# Reshaping a minibinder for an archaeal dephospho-CoA kinase

An arginine stands beside a patch of leucine, valine and phenylalanine on the target, an archaeal GTP-dependent dephospho-CoA kinase. A 74-residue minibinder is modelled against this site. Nothing here was tested at the bench: structures and binding effects alike are computed.

Target: MKLRLPKEARYRLKHPLGKLFESTYEAVDYLKTVDLEWLVTVGDVVTAKILEVGLKPDIAIVDLKVMRSPADEDLRKIIENYSVRSVKVHNPASHITTELVNAIRTAAPPLKIFVDGEEDLATLPAVLFAPNESVVLYGQPKKGLVLIKVSRKKKDKFKKILELFEPEQD

Starting binder: MKYKFSKKDKKRLRKAILAYEKNGNERDYERLKKVFKEASGGELDKKILVRLWFDFGFGDPLEEEEEEEEEENQ

Modelled complex:
Amino acid sequence: MKLRLPKEARYRLKHPLGKLFESTYEAVDYLKTVDLEWLVTVGDVVTAKILEVGLKPDIAIVDLKVMRSPADEDLRKIIENYSVRSVKVHNPASHITTELVNAIRTAAPPLKIFVDGEEDLATLPAVLFAPNESVVLYGQPKKGLVLIKVSRKKKDKFKKILELFEPEQD
Amino acid sequence: MKYKFSKKDKKRLRKAILAYEKNGNERDYERLKKVFKEASGGELDKKILVRLWFDFGFGDPLEEEEEEEEEENQ
Repeated sequence: MKLRLPKEARYRLKHPLGKLFESTYEAVDYLKTVDLEWLVTVGDVVTAKILEVGLKPDIAIVDLKVMRSPADEDLRKIIENYSVRSVKVHNPASHITTELVNAIRTAAPPLKIFVDGEEDLATLPAVLFAPNESVVLYGQPKKGLVLIKVSRKKKDKFKKILELFEPEQD
Repeated sequence: MKYKFSKKDKKRLRKAILAYEKNGNERDYERLKKVFKEASGGELDKKILVRLWFDFGFGDPLEEEEEEEEEENQ
């Protein structure tokens, strides 16, 4: 079974799902002042930037498919040089697959999850299955870094978003 | 949507959801529908299915296996 994001539900994901930081350094300064359970990164750029400043995500969810320039090659090497256990999952665009959910739910950090497909919707199951007081970071194109502090209230909100998805059988 | 399920009903729901998630057939869907109606009094729909999948379809495999092994070995 997998979930598909229908066109009419896309508006629920249009705005930042958490606190927007315009610079990585502002988000990092915040993270260094809190005692958090897991640090989760979703996306190649945010993962590489977090690693570059010396933070180590407990779970990094990446696809590496958008790395096509020399500058992108440096970011890819940073992610590849993060020497932790890794798994590969399949996740088509606009979907949340059982494979992706199980990799997140059963994760024993530290872990890299390589997504064959698209990883952006992984933010939703990441928030649902991370322990409370974890942080999930993802990139908002052209705007910056979004930080989600995991809480029971946040999990309830994200469950409601996921209920808008269409279940599909394989 | 707020449902209070007994420990027994949570276990039944989890088994039914995992079977439907794995096989995706009409028989397992009808069984899940029956278990949900017995546990909640309500009717299963697609939104409830998604919620049940995330709430119960991903139980802790180690804790479940330990409980089942203890019951079988007793």

That arginine is Arg105. Below, Met1, Lys2, Leu3 and residues numbered 96 or higher are the target's; all others are the binder's.

The binder's third helix rests Val50, Trp53 and Phe54 on the hydrophobic patch. The following loop meets Arg105, while the first helix reaches Thr98 and Gln169. Each step alters the current lead, initially the starting binder, and replacements carry forward only when the lead changes.

## The Arg105 loop and its surroundings

Step 1 is Lys47Ala + Phe58Thr + Gly59Met. Lys47 touches Glu163, Phe58 covers Val101, Asn102, Arg105 and Phe129, and the backbones at 58 and 59 hydrogen-bond to Arg105. Predicted binding stays level. Ala47 still touches Glu163, Thr58 hydrogen-bonds to Arg105, and Met59 only grazes it. The ring at 58 seems dispensable.

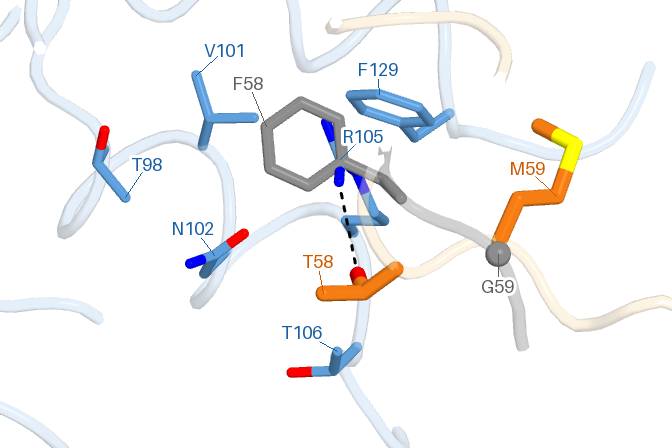
Phe58Thr + Gly59Met near Val101, Arg105 and Phe129, with old side chains gray, new ones orange and target residues blue. Only one of the repeated predictions is pictured each time, with dashes for its possible hydrogen bonds; the discussion ignores those that don't recur across predictions.

Step 2, Lys11Arg + Phe58Thr + Glu63Gln, removes the same ring and alters two residues without lasting target contacts. Here is the computed call: binding is flat. None of the new residues holds a contact, but Trp53 gains Val101 and Tyr20 gains Met1, perhaps compensating.

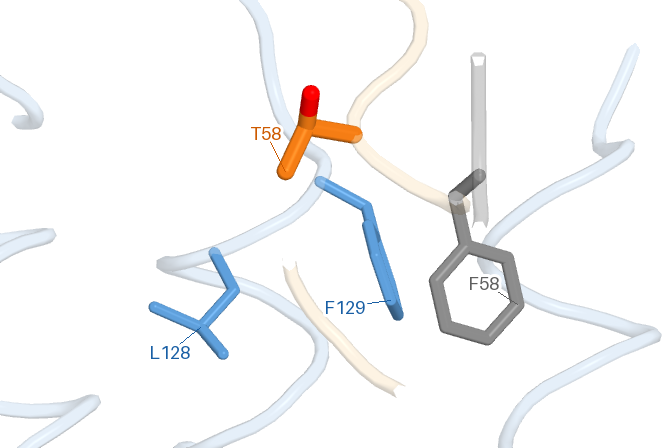
Phe58Thr near Leu128 and Phe129, with the old binder laid onto the new pose.

Step 3 is Glu21Thr + Val50Asp + Arg51Val. Glu21 hydrogen-bonds to Thr98, Val50 nestles among Leu3, Leu162, Glu163 and Pro167, and Arg51 forms a salt bridge with Glu163. What this produces is weaker predicted binding, with no dependable placement on the target. Burying aspartate among leucines and beside a glutamate is a likely cost, as is losing the bridge.

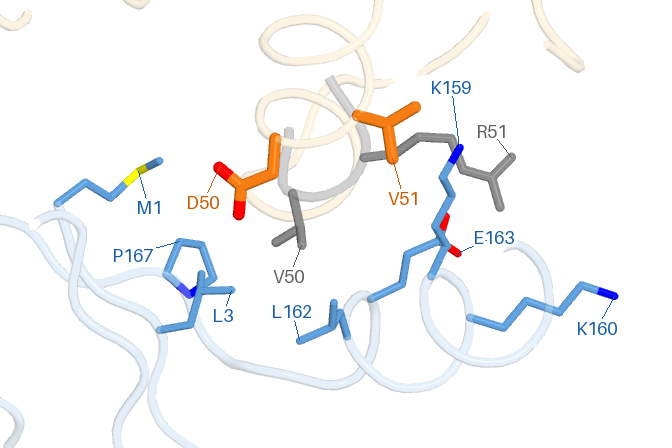
Val50Asp + Arg51Val near Leu3, Leu162 and Glu163, with the variant laid onto the earlier pose.

Step 4, Glu21Ala + Phe58Thr, removes the side chain bonded to Thr98 and the ring over Val101. Modelled binding holds steady. Ala21 makes a backbone-to-backbone hydrogen bond with Met1, and Thr58 touches Arg105 and Phe129. The new bond may offset the old.

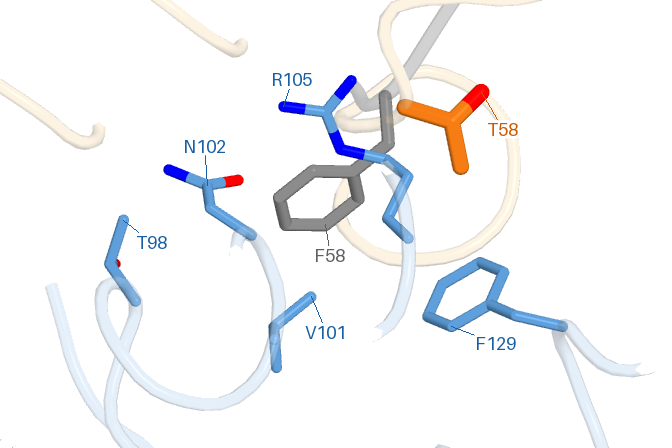
Phe58Thr near Val101, Arg105 and Phe129.

Step 5, Asn25Ser + Leu62Glu, changes two loop residues that make no persistent contact. The call is for flat binding in the model. Neither new residue engages the target, which probably explains the indifference.

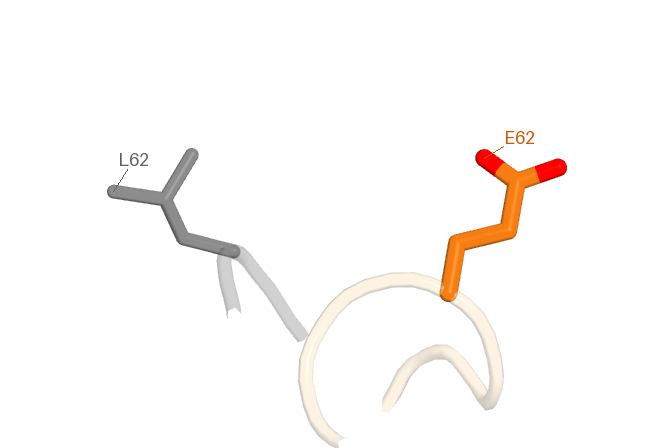
Leu62Glu, with the old binder laid onto the new pose and no target residue close enough to draw.

## The first helix and the target's chain ends

Step 6 is Glu21Phe + Lys46Asn. Glu21 bonds to Thr98, while Lys46 lies against Pro167 and pairs with Glu166. The expected product is weaker binding, and the binder's position becomes uncertain. The ring may crowd position 21, or the salt bridge may be missed.

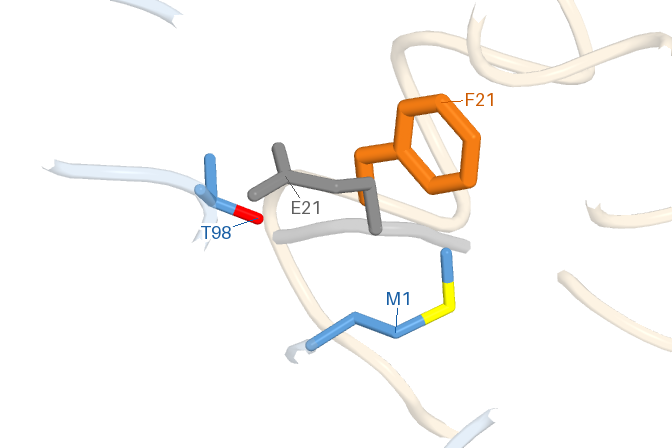
Glu21Phe near Met1 and Thr98.

Step 7, Tyr20Asp + Glu21Asn + Leu49Met, alters the residues meeting Gln169, Thr98 and Pro167, respectively. Predicted binding drops, and no reliable complex emerges. Aspartate plausibly lacks the reach for tyrosine's hydrogen bond to Gln169, though any of the three could be responsible.

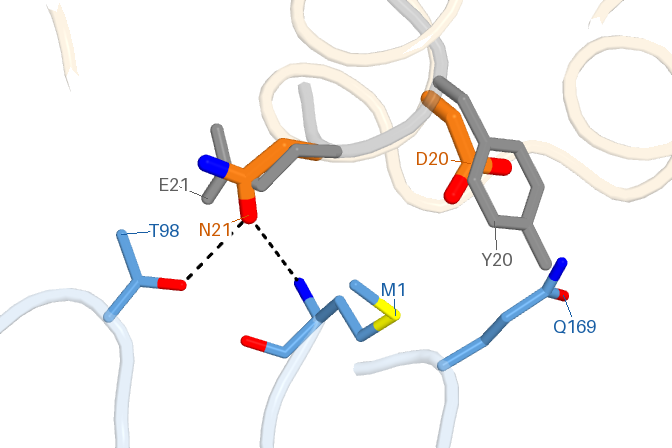
Tyr20Asp + Glu21Asn near Met1, Thr98 and Gln169.

## The third helix and the hydrophobic patch

Step 8 is Val50Ile + Arg51His + Phe58Thr. Val50 sits by Leu3 and Leu162, Arg51 pairs with Glu163, and Phe58 covers Val101 and Phe129. Here is the computed call: binding is up, and this becomes the current lead.

Ile50 contacts Leu3, Leu162 and Pro167. His51 lies against Lys159 and hydrogen-bonds to Glu163, Thr58 skims Asn102 and Arg105, and Phe54 gains Pro125. Since Phe58Thr appeared in level variants, the likelier source is the helix pair, with isoleucine perhaps filling the hydrophobic space better.

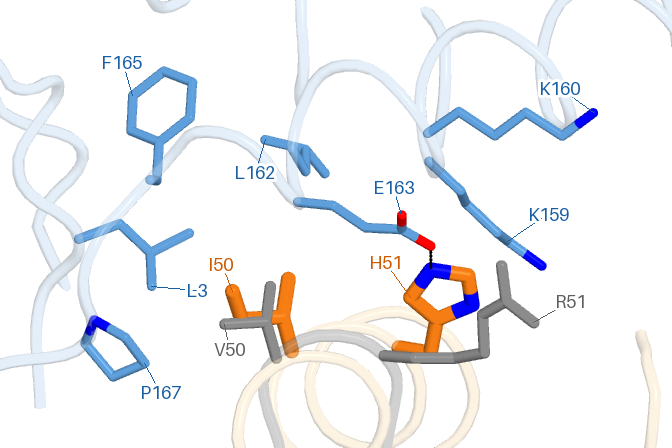
Val50Ile + Arg51His near Leu3, Lys159, Leu162 and Glu163.

Step 9 is Glu21Lys + Leu49Asp + Gln74Arg. In this lead, Glu21 touches Thr98 and pairs with Arg105, Leu49 contacts Met1 and Pro167, and Gln74 is free. What follows is far weaker predicted binding, without a trustworthy pose. Lysine could repel Arg105, and aspartate is a poor partner for methionine and proline.

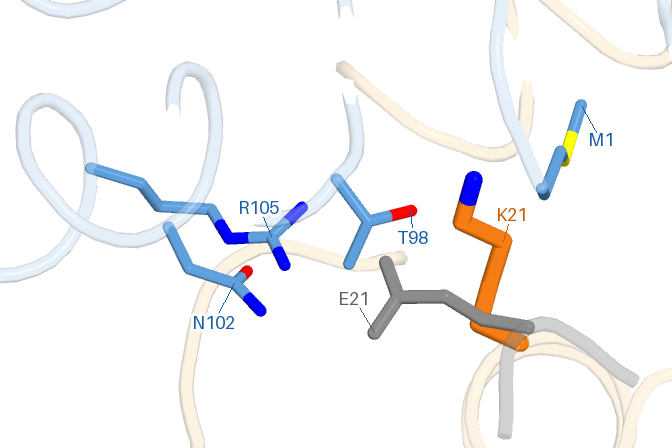
Glu21Lys near Thr98 and Arg105, with the variant laid onto the earlier pose.

Step 10 is Tyr20Phe + His51Tyr + Asp60Glu. Tyr20 touches Met1 and bonds to Gln169, His51 meets Lys159 and Glu163, and Asp60 has no steady partner. Modelled binding falls. Tyr51 keeps histidine's contacts and Glu60 stays free, while Phe20 retains the packing but loses the hydrogen bond. The missing hydroxyl is a reasonable suspect.

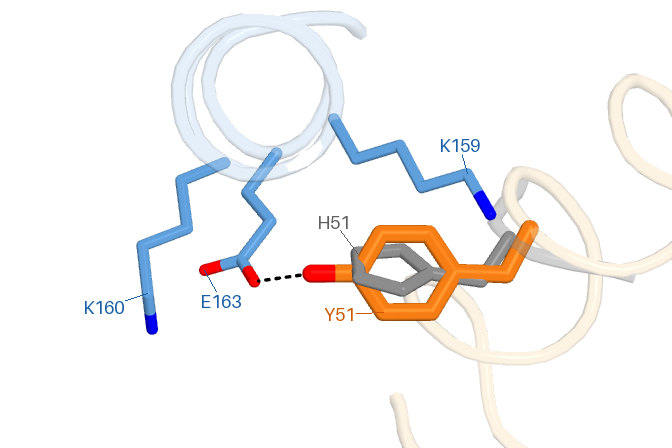
His51Tyr near Lys159 and Glu163.

Step 11, Glu21Asp + Ile50Val, shortens both the partner of Arg105 and the residue against Leu3, Leu162 and Pro167. The predicted call is that binding is down, with the docking left unresolved. Each side chain loses just one carbon, suggesting that reach matters at one or both positions.

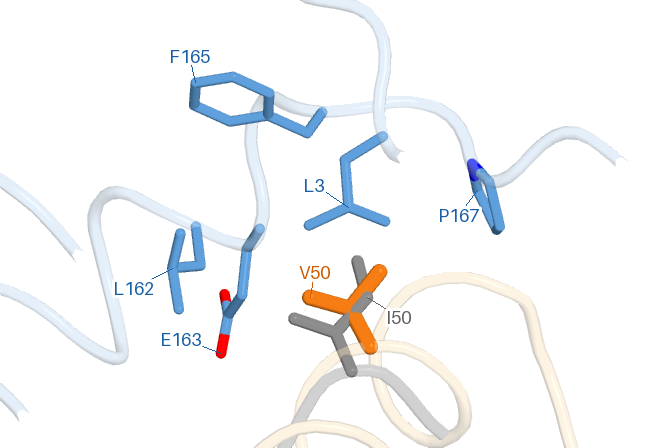
Ile50Val near Leu3, Leu162 and Pro167.

Step 12 is Glu21Tyr + Leu49Tyr + Phe54Leu. Glu21 pairs with Arg105, Leu49 meets Met1 and Pro167, and Phe54 sits amid Leu3, Val101, Pro125, Leu128, Phe129 and Leu162. These produce much weaker computed binding and no credible placement. Leucine may underfill the pocket while the tyrosines crowd its edge.

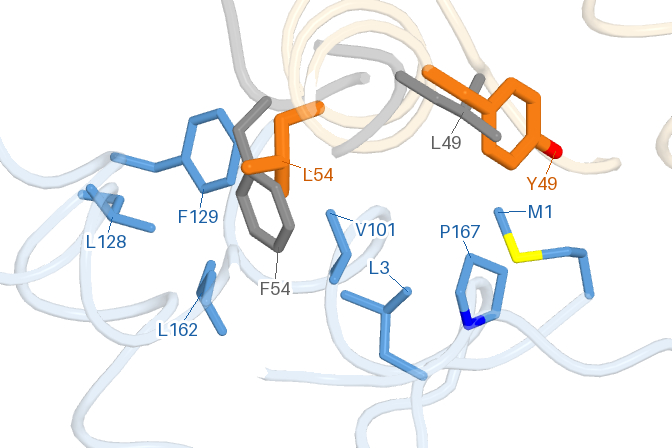
Phe54Leu + Leu49Tyr near Met1, Leu128, Phe129 and Pro167.

Step 13, Glu21Ala + Asp55Tyr, removes salt bridges to Arg105 and Lys159, respectively. Predicted binding rises, making this the current lead. Ala21 again bonds to the Met1 backbone, Tyr55 lies against Phe129 and Lys159, and Trp53 gains Lys2 and Thr97. Tyrosine may suit this rim because its ring can cover both an aromatic neighbour and lysine's hydrocarbon stem, though its effect is not isolated.

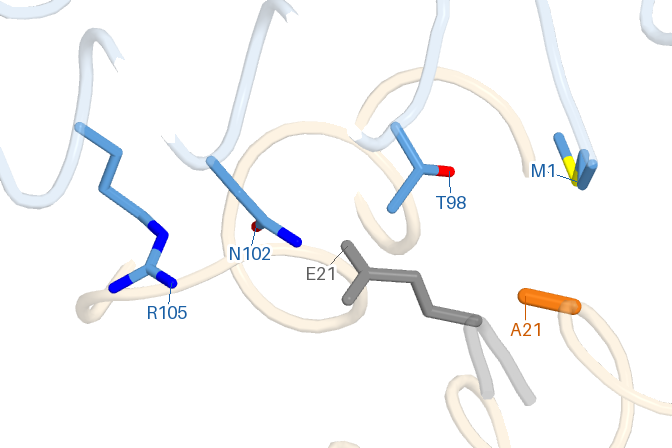
Glu21Ala near Met1, Thr98 and Arg105.

## The helix face along Lys159 and Glu163

Step 14 is Lys47Ala + His51Gly + Thr58Phe. Lys47 and His51 both meet Glu163, His51 also touches Lys159, and Thr58 contacts Val101 and Arg105. Here is the model's call: binding is sharply down. Phe58 regains Phe129, but Ala47 only brushes Glu163 and Gly51 loses contact altogether. Glycine, which also tends to destabilize helices, is the likeliest cause.

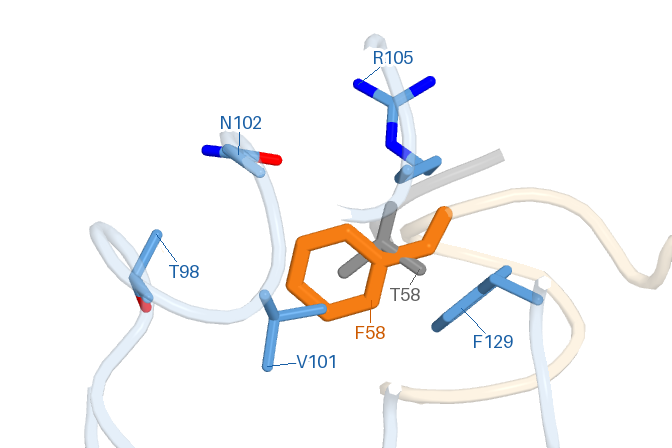
Thr58Phe near Val101, Arg105 and Phe129, with the old binder laid onto the new pose.

Step 15 is Glu38Asp + Lys47Ala + Phe56Trp. Of the old residues, only Lys47 touches the target, at Glu163. What this produces is tighter predicted binding and a new current lead. Ala47 keeps that contact, while Asp38 and Trp56 make none. His51 shifts its hydrogen bond to the Lys159 backbone, Trp53 gains Ile96, and Thr58 gains Asn102. The replaced residues' contacts do not explain the gain; the binder may settle differently.

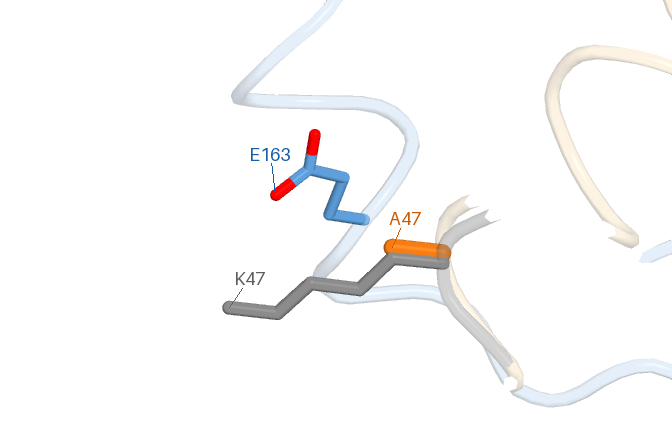
Lys47Ala beside Glu163.

Step 16 is His51Asn + Phe54Trp + Asp60Glu. His51 grips Lys159 and Glu163, Phe54 fills the pocket, and Asp60 now bonds to Arg105 through its backbone. Computed binding drops steeply. Glu60 keeps that bond and Trp54 reaches further, to Leu3, Ile96 and Leu124, but Asn51 disengages and Trp53 and Thr58 lose contacts. The larger ring may displace its neighbours, or histidine may be missed.

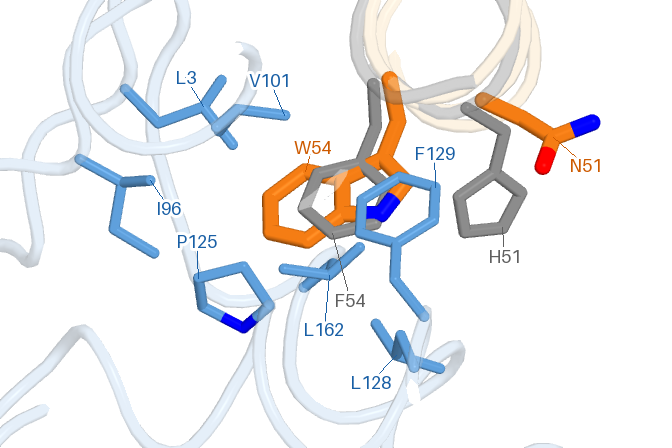
Phe54Trp + His51Asn near Val101, Leu128, Phe129 and Leu162.

## The outer edges of the interface

Step 17 is Tyr20Ile + Asp60Ser + Leu62Ala. Tyr20 bonds to Gln169, the Asp60 backbone bonds to Arg105, and Leu62 now rests on Thr106. The call is that predicted binding is far down. Ile20 just grazes Met1, Ser60 skims Asn102, and Ala62 touches nothing. Losing attachments at both edges probably adds up.

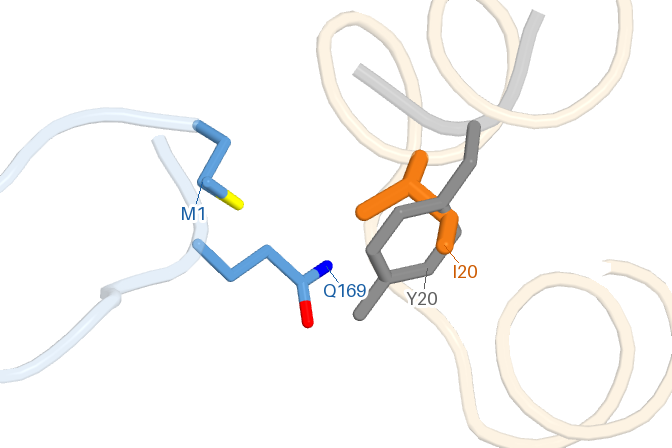
Tyr20Ile near Met1 and Gln169.

Step 18 is Leu49Phe + Gly59Lys + Leu62Asn. Leu49 meets Met1 and Pro167, the Gly59 backbone bonds to Arg105, and Leu62 touches Thr106. These yield weaker modelled binding. Phe49 keeps leucine's partners, but Lys59 brings positive charge near Arg105, Asn62 leaves Thr106, and Ala21 loses its bond to Met1. Repulsion and lost contacts may outweigh a new salt bridge from Glu63 to Arg105.

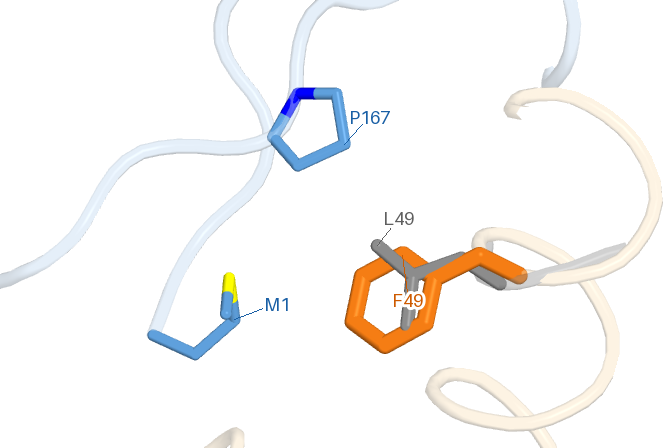
Leu49Phe near Met1 and Pro167.

## What this target wants

The best design comes from step 15 and carries Glu21Ala + Glu38Asp + Lys47Ala + Val50Ile + Arg51His + Asp55Tyr + Phe56Trp + Phe58Thr. It is predicted to bind far better than the start, with a confidently modelled interface.

Final binder: MKYKFSKKDKKRLRKAILAYAKNGNERDYERLKKVFKDASGGELDKAILIHLWFYWGTGDPLEEEEEEEEEENQ

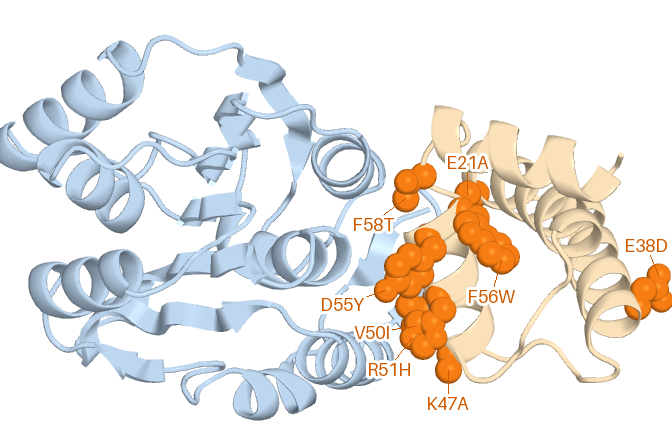
The final complex, with the target pale blue, the binder pale orange and side chains that differ from the start as orange spheres.

The predictions favor a hydrophobic third helix: Leu49 against Met1 and Pro167, Ile50 against Leu3 and Leu162, the never-replaced Trp53 spanning the target's first residues and Ile96 to Val101, and Phe54 in the pocket by Leu128 and Phe129. Beside these, they favor His51 along Lys159 and Glu163, and Tyr55 over Phe129 and Lys159.

At the edges, the favored design keeps Tyr20's hydroxyl for Gln169, a small Ala21 by Met1, Lys46 for Glu166 and Leu62 on Thr106. Arg105 is met by Thr58 and the backbones of Gly59 and Asp60.

The predictions disfavor acids at 49 or 50, a smaller or larger residue at 54, glycine or asparagine at 51, aromatic rings at 21, and positive charge near Arg105. Because replacements always came in groups, each preference remains an inference.